# Mutating a nanobody against a four helix bundle

The target is a four helix bundle protein from Veillonellaceae.

Target sequence: MDHKDLIVWQKAILLTQVIYSLTKQFPRDEVFGLTNQIRRAVISVPSNIAEGFNRGSDKEFIYFLKVAKGSAAEVETQLIISKKLNYINDDDVKPALDLYNEIVRMLGTLIIKIEKKLERKADL

Starting nanobody, numbered sequentially along the chain: QVQLQESGGGSVQAGGSLRLSCVASGSIPSILLTDWYRQAPGKQRELVAGIFSNGIISYGDFVKGRFTISRDNAKNTVYLQMDSLKPEDTAVYYCAAYIRGPSGLILKYWGHGTQVTVSS

Predicted complex (target, then binder):
């Protein structure tokens, strides 16, 4: 099984594409500010999923999934900031927020599933 | 201008089957993901199935092999085959799609919904 077969990874790649398309409309004076920050945060989401998957231990996978979840929350925060600064409107931000919510739910479910697997092994 | 139109809803007895269609029309440079959602009265909208442009398919956990998503590119249509229907499947079913427009901006478009009613 490859990390590219993970649905959560596929959704994170789509979120990255959505964020890059959206941030093209940000003011040019944000290139080294908010534009750079949100793009770095969103890339980290699929990157950490892939890294955790490929490290080969359940403990490491949980660690990187939690880092990915943190990066996703950073993206959400920066989208909220972007909307309050009037760089984007509600209709433009909604596709990203929908993906964010789905990704966080999938990451949470996956983390809990692996944690329960580790608990059962420790009881043996 | 992109429009999504669902069809194929209706009433069936438990154990029956329905095939929903989602037809995309308008200026459609590329579709990145097409999803089916459903919403029962008093409940939140939930993801049923999705098909990515690369052909990867996902299903909600409640599907348990009863539904199949597929795509006919010649007709710009995504299908949801629903078998072994249960009264709990009663809902308005919506299709949605992430579409990259000519400017490169990716937006999410929604259909108007089609009612599915499953009688016990």
């Amino acid at each position: 099984m490859d990390h590219k077969d993970l649905i959560v990874w596929q959704k994170a790649i789509l979120l990255t594409q959505v964020i890059y398309s959206l941030t093209k409309q940000f003011p040019r004076d944000e290139v080294f500010g908010l534009t750079n920050q949100i793009r770095r945060a969103v890339i980290s989401v699929p990157s950490n999923i892939a890294e955790g998957f490929n490290r080969g231990s359940d403990k490491e996978f949980i660690y990187f999934l939690k880092v990915a979840k943190g990066s996703a929350a950073e993206v959400e925060t920066q989208l909220i900031i972007s909307k309050k600064l009037n760089y984007i409107n509600d209709d433009d931000v909604k596709p990203a927020l929908d993906l964010y919510n789905e990704i966080v739910r999938m990451l949470g479910t996956l983390i809990i599933k692996i944690e329960k697997k580790l608990e059962r092994k420790a009881d043996l | 201008q992109v429009q999504l139109q669902e069809s194929g809803g209706g009433s069936v007895q438990a154990g029956g089957s329905l095939r929903l269609s989602c037809v995309a029309s308008g200026s459609i440079p590329s579709i990145l993901l097409t999803d089916w959602y459903r919403q029962a009265p008093g409940k939140q909208r939930e993801l049923v199935a999705g098909i990515f442009s690369n052909g990867i398919i996902s299903y909600g956990d409640f599907v348990k092999g009863r539904f199949t998503i597929s795509r006919d590119n010649a007709k710009n249509t995504v299908y949801l085959q629903m078998d072994s229907l249960k009264p709990e499947d009663t809902a308005v079913y919506y299709c949605a799609a992430y579409i990259r427009g000519p400017s490169g901006l990716i937006l999410k478009y929604w259909g108007h919904g089609t009612q599915v009613t499953v009688s016990s």

Every structure and outcome here reflects a prediction model's view of the interface, not a laboratory measurement.

## Position 98 in CDR3

Is the Tyr98→Ser variant predicted to bind more strongly than the starting nanobody? No, it appears to bind far more weakly. The binder's tyrosine rests against target Leu14, Pro95 and Leu99 and hydrogen bonds to the Pro95 backbone. With serine, the model cannot place the nanobody reliably, probably because so small a side chain leaves this hydrophobic patch uncovered.

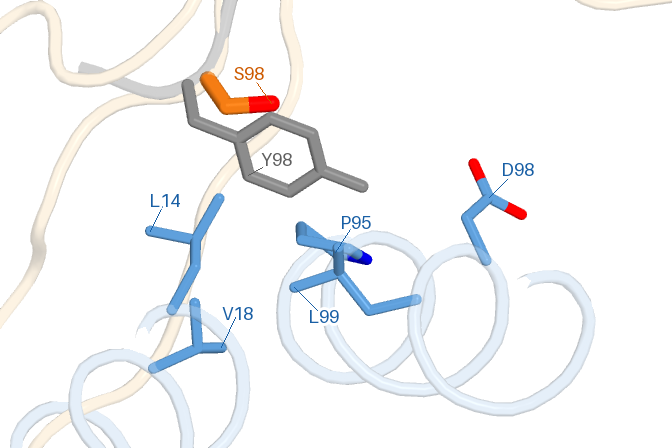
Tyr98→Ser laid onto the earlier pose near target Leu14, Pro95 and Leu99, with the old side chain gray, the new one orange and target residues blue. Each close-up shows one of several predicted models, with close polar atoms joined by dashes; the text follows the consensus of the predictions, so the two can differ.

Up, down or flat: where does Tyr98→Trp send predicted binding? Up. Tryptophan gives up the hydrogen bond but keeps target Leu14, Pro95 and Leu99 and adds Val18, suggesting that nonpolar coverage matters more here. Elsewhere, binder Leu107 meets target Asp92, binder Asp35 is no longer close to the like-charged target Glu102, and binder Lys108 loses its salt bridge to target Asp98. This variant becomes the working design.

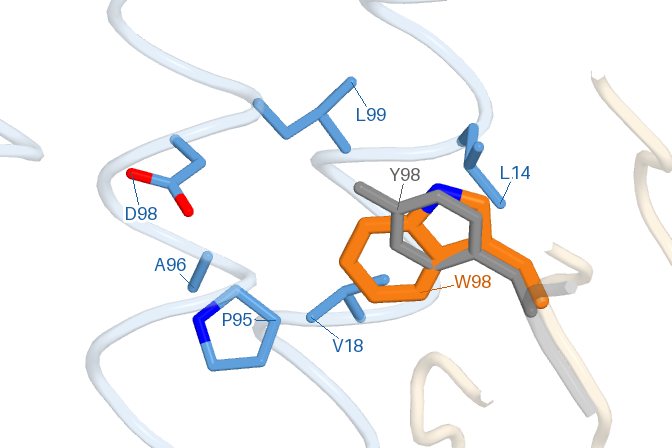
Tyr98→Trp among target residues including Leu14, Val18, Pro95 and Leu99.

## Around the CDR loops

After the Ser58→Leu mutation, does predicted binding go down? No, it goes up. In CDR2, serine contacts only target Ile7, while the longer, nonpolar leucine also reaches Gln10 and plausibly fits this helix surface better. Binder Asp61 gains a salt bridge to target Lys113, although binder Leu32 and Leu33 ease off target Leu14, and binder Phe52 off target Lys11. Leu58 joins the working design.

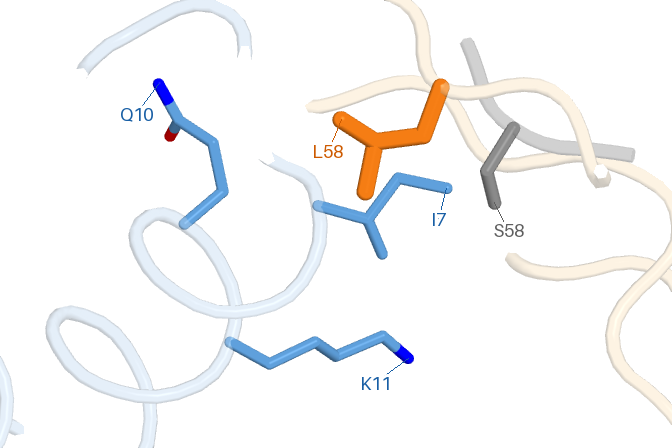
Ser58→Leu beside target Ile7, Gln10 and Lys11.

How should a variant with both Leu58→Ile and Ile106→Leu rank against the working design? Far below it in predicted binding. Ile58 keeps target Ile7 but loses Gln10. In CDR3, Leu106 keeps target Gln17, Val18 and a backbone hydrogen bond to Ser21, but no longer nestles against that serine. Binder Asp61 also loses its salt bridge. These side chains are isomers, so shape seems to matter, but this round cannot say at which position.

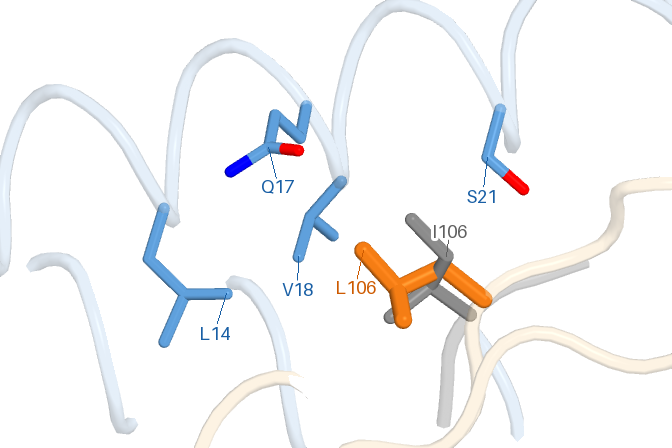
Ile106→Leu beside target Leu14, Gln17, Val18 and Ser21.

Is Leu105→Tyr predicted to strengthen binding? No, it appears to weaken it. This CDR3 leucine sits against target Leu22 and Asp92, whereas tyrosine only grazes Ser21, Lys24 and Gln25, as though the ring does not fit the same spot. Binder Leu32, Leu33 and Phe52 regain contacts, but Tyr37, Leu58 and Asp61 lose some. Leu105 stays.

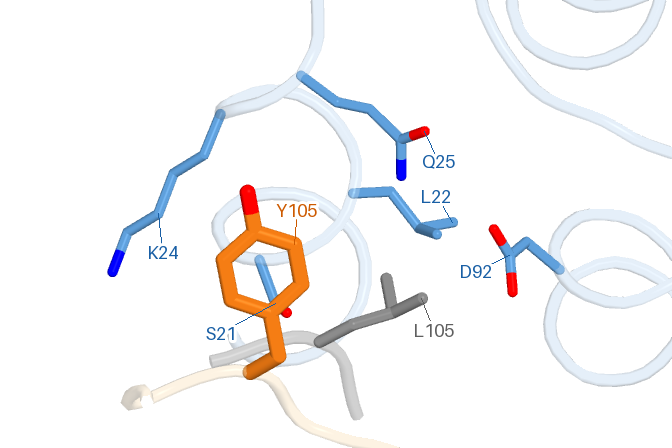
Leu105→Tyr with target Ser21, Leu22, Lys24, Gln25 and Asp92.

Does Leu32→Val move predicted binding up or down, or leave it flat? Flat. Both side chains at this CDR1 position merely brush target Leu14 and Gln17, so shortening it probably costs little. The working design keeps leucine.

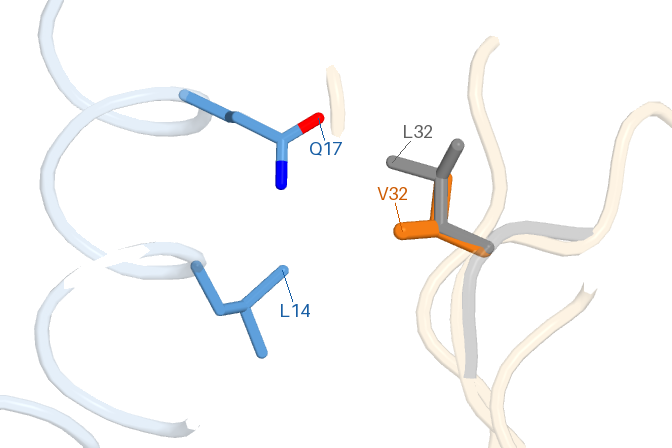
Leu32→Val near target Leu14 and Gln17.

Does modelled binding fall after Tyr59→Phe? No, it stays level. With or without its hydroxyl, this CDR2 ring makes only glancing contact with target Ile7, so the hydroxyl seems to contribute little. The mutation is not kept.

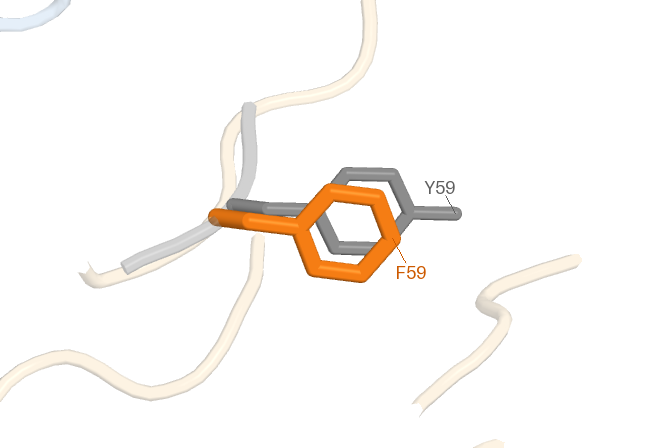
Tyr59→Phe, with no target residue close enough to be drawn.

Where does Leu58→Ile together with Leu107→Tyr rank in predicted binding? Far below the working design. In CDR3, Tyr107 keeps the contact with target Asp92 and adds a hydrogen bond to it, but Ile58 again loses target Gln10, and binder Lys108 leaves target Pro95. Both rounds containing Ile58 fare badly, which casts suspicion on its branching next to the backbone, although it is never tested alone.

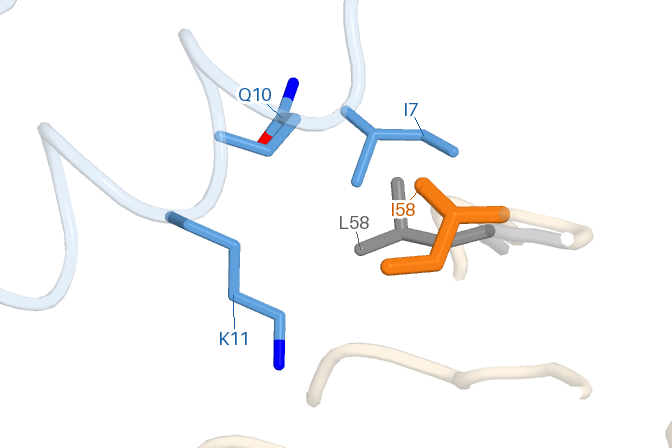
Leu58→Ile beside target Ile7, Gln10 and Lys11.

## Position 35 and the surrounding loops

Is the Asp35→Glu variant predicted to bind more strongly? Yes, it appears to. Either acid at this CDR1 position forms a salt bridge with target Lys11, and glutamate's extra reach may improve the geometry. Binder Leu32 and Leu33 also return to target Leu14.

The contacts explain the gain only partly: Glu35 lies near the negative target Glu102, binder Tyr37 lets go of that residue, and binder Leu58 loses target Gln10. Glu35 enters the working design.

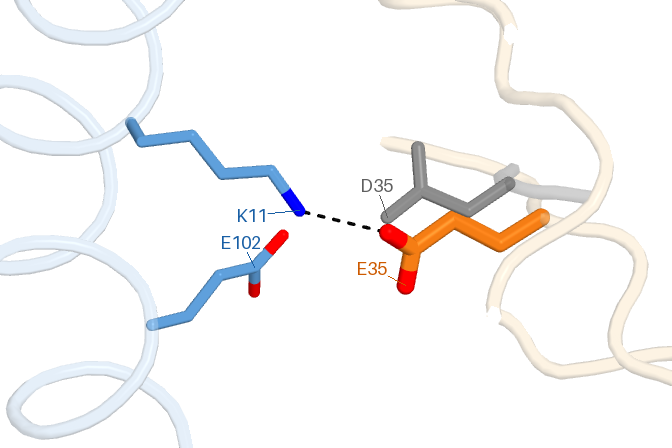
Asp35→Glu with target Lys11 and Glu102.

Up, down or flat: what do Leu33→Val and Phe52→Ser together do to computed binding? It stays flat. In CDR1, valine still reaches target Leu14, while in CDR2, serine gives up the ring's contacts with target Gln10 and Lys11. Binder Leu32 also slips off Leu14. Possibly in compensation, framework Tyr37 gains hydrogen bonds to target Lys11 and Glu102. Neither mutation is kept.

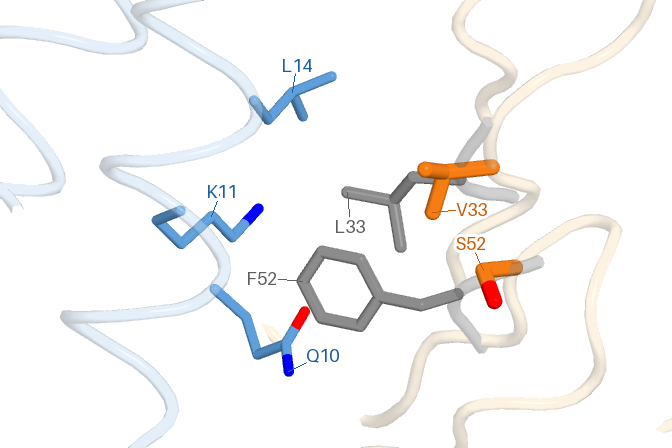
Leu33→Val and Phe52→Ser near target Gln10, Lys11 and Leu14.

With Ile57→Leu and Ile106→Val, does predicted binding drop? No, it holds level. CDR2 position 57 hardly reaches target Ile7 in either form. Val106 retains target Val18 and Ser21, backbone hydrogen bond included, but loses Gln17, which now hydrogen bonds to binder Arg100. Valine branches like isoleucine, which may be why it is tolerated. The working design is unchanged.

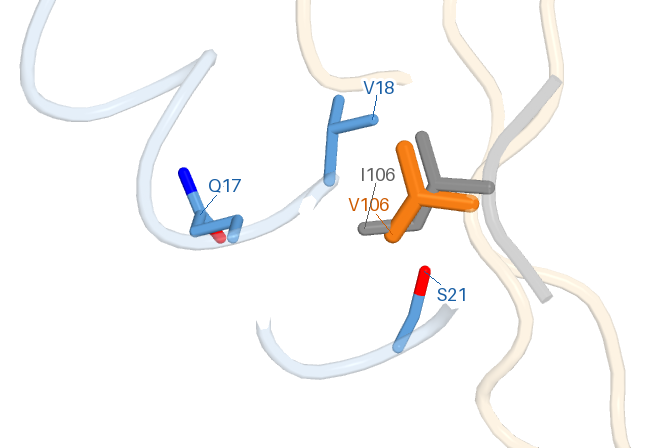
Ile106→Val beside target Gln17, Val18 and Ser21.

How does Glu35→Pro rank against the working design? Far below it in predicted binding. The model finds no dependable arrangement for the complex. Proline has no charge to pair with target Lys11, and it may also distort the nanobody's strand, since it restricts the backbone and lacks an amide hydrogen. Glu35 stays.

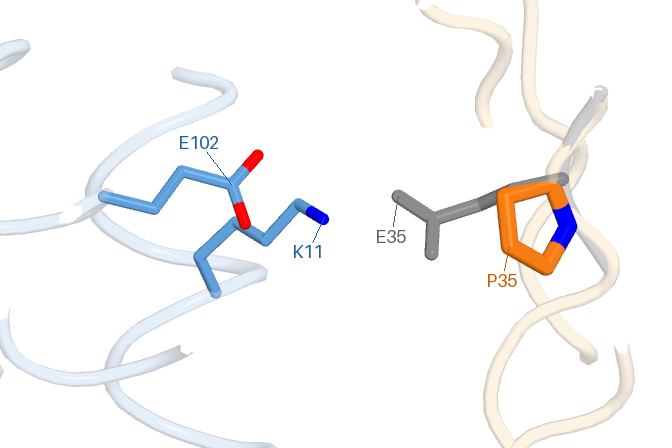
Glu35→Pro laid onto the earlier pose, with target Lys11 and Glu102.

## CDR3 and the edges of the interface

Are Trp98→Tyr and Lys108→Asp together predicted to tighten binding? No, it appears far weaker. In the working design, Trp98 covers the hydrophobic patch and Lys108 leans on target Pro95; the variant cannot be placed with any certainty. Tyrosine supports a defined interface in the starting nanobody, so the aspartate may add to the damage, perhaps through repulsion from target Asp92 and Asp98. This round does not separate the effects.

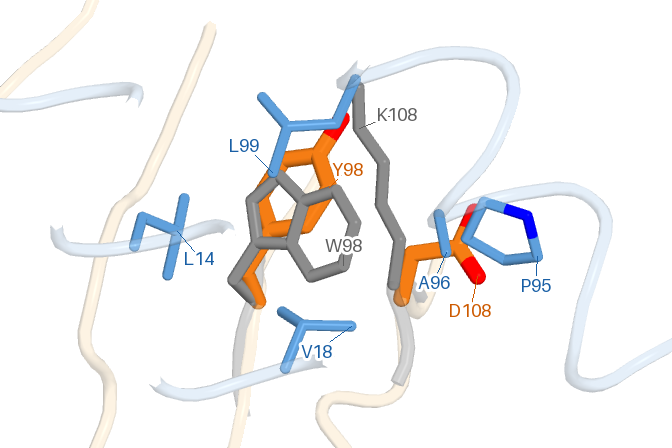
Trp98→Tyr and Lys108→Asp laid onto the earlier pose, near target Leu14, Val18, Pro95 and Leu99.

Is predicted binding up, down or flat with Ile56→Val plus Ile57→Leu? Up. The mutated CDR2 residues offer no direct explanation: Val56 only skims target Gln10, and Leu57 makes no lasting contact. However, binder Tyr37 now lies against target Glu102 and hydrogen bonds to it and to Lys11, while binder Leu32 and Leu33 ease off target Leu14. The nanobody may be settling slightly differently. Both mutations are carried forward, and neither can take sole credit.

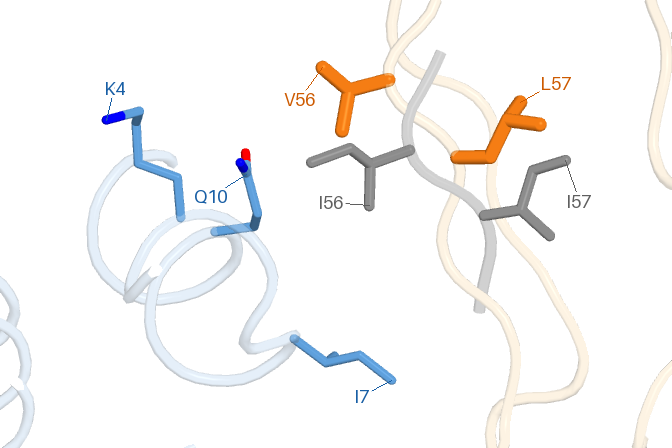
Ile56→Val and Ile57→Leu near target Lys4, Ile7 and Gln10.

After Leu105→Met, does modelled binding go down? Yes, it does. Methionine lies against target Ser21 instead of Leu22 and Asp92. Binder Leu32, Leu33 and Phe52 gain contacts, but Tyr37 loses its hydrogen bond to target Lys11, and Leu58 loses target Gln10. Together with the tyrosine result, this suggests that the site prefers leucine's compact, branched shape. Leu105 stays.

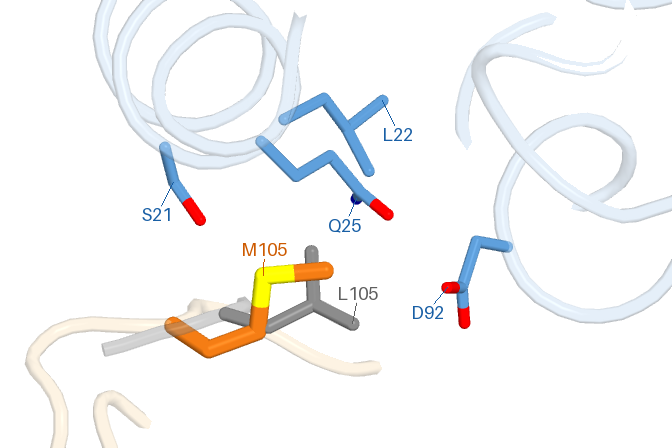
Leu105→Met with target Ser21, Leu22, Gln25 and Asp92.

Where does Leu32→Val rank when tried on the current working design? Level with it in predicted binding. Leucine has only a faint contact with target Gln17, and valine with Leu14 and Gln17. The position again looks peripheral, and leucine is retained.

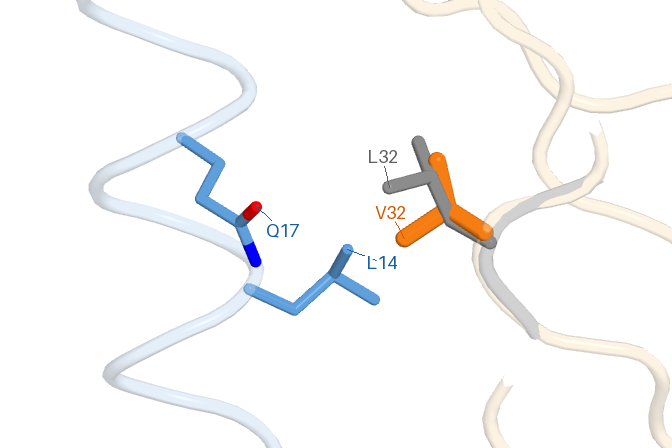
Leu32→Val beside target Leu14 and Gln17.

Is the Leu107→Asp variant expected to bind more strongly? No, it appears to bind more weakly. Leucine rests against target Asp92, while aspartate puts a second negative charge beside it, making repulsion a likely cause. Binder Val56 gains contact with target Gln10, but binder Tyr37 and Asp61 lose target Glu102 and Lys113, respectively. Leu107 stays.

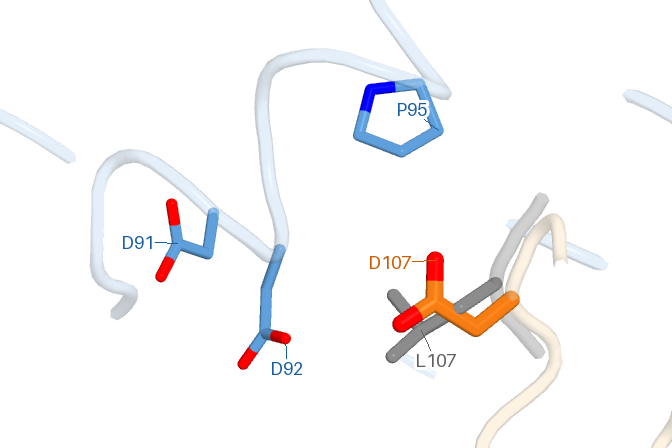
Leu107→Asp near target Asp91, Asp92 and Pro95.

## The whole interface

The best design overall carries Asp35→Glu, Ile56→Val, Ile57→Leu, Ser58→Leu and Tyr98→Trp. It is predicted to bind far better than the starting nanobody, with a confidently modelled interface.

Final sequence: QVQLQESGGGSVQAGGSLRLSCVASGSIPSILLTEWYRQAPGKQRELVAGIFSNGVLLYGDFVKGRFTISRDNAKNTVYLQMDSLKPEDTAVYYCAAWIRGPSGLILKYWGHGTQVTVSS

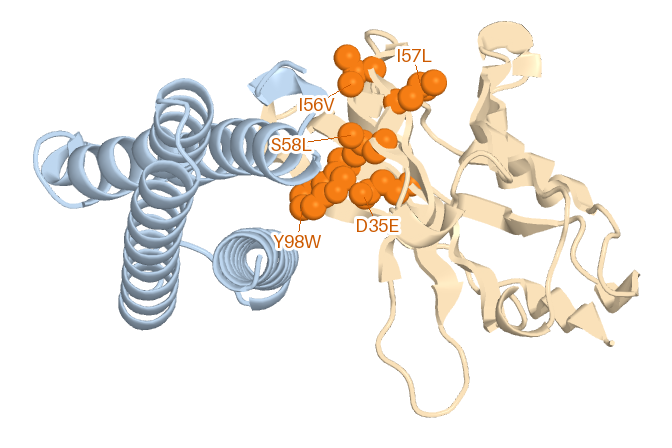
The final complex, with the target pale blue, the binder pale orange and the side chains that differ from the start as orange spheres.

What does this target want from a binder? The predictions favor a large aromatic at position 98, with tryptophan covering target Leu14, Val18, Pro95 and Leu99. They also favor particular aliphatic shapes: leucine at 58 against target Ile7 and Gln10, leucine at 105 against target Leu22 and Asp92, and isoleucine, or possibly valine, at 106 against target Val18 and Ser21. An uncharged leucine suits 107, beside target Asp92.

On the polar side, they favor glutamate at 35 paired with target Lys11. In the final model, framework Tyr37 also hydrogen bonds to target Lys11 and Glu102, and framework Asp61 pairs with target Lys113, though neither position is tested by mutation. Binder Val56 and Leu57 help as a pair, while positions 32 and 59, and 33 with 52, tolerate the changes tried.

The predictions argue against serine at 98, proline at 35, tyrosine or methionine at 105, and aspartate at 107. Isoleucine at 58, leucine at 106, tyrosine at 107 and aspartate at 108 also call for caution, although the evidence against them comes only from paired mutations.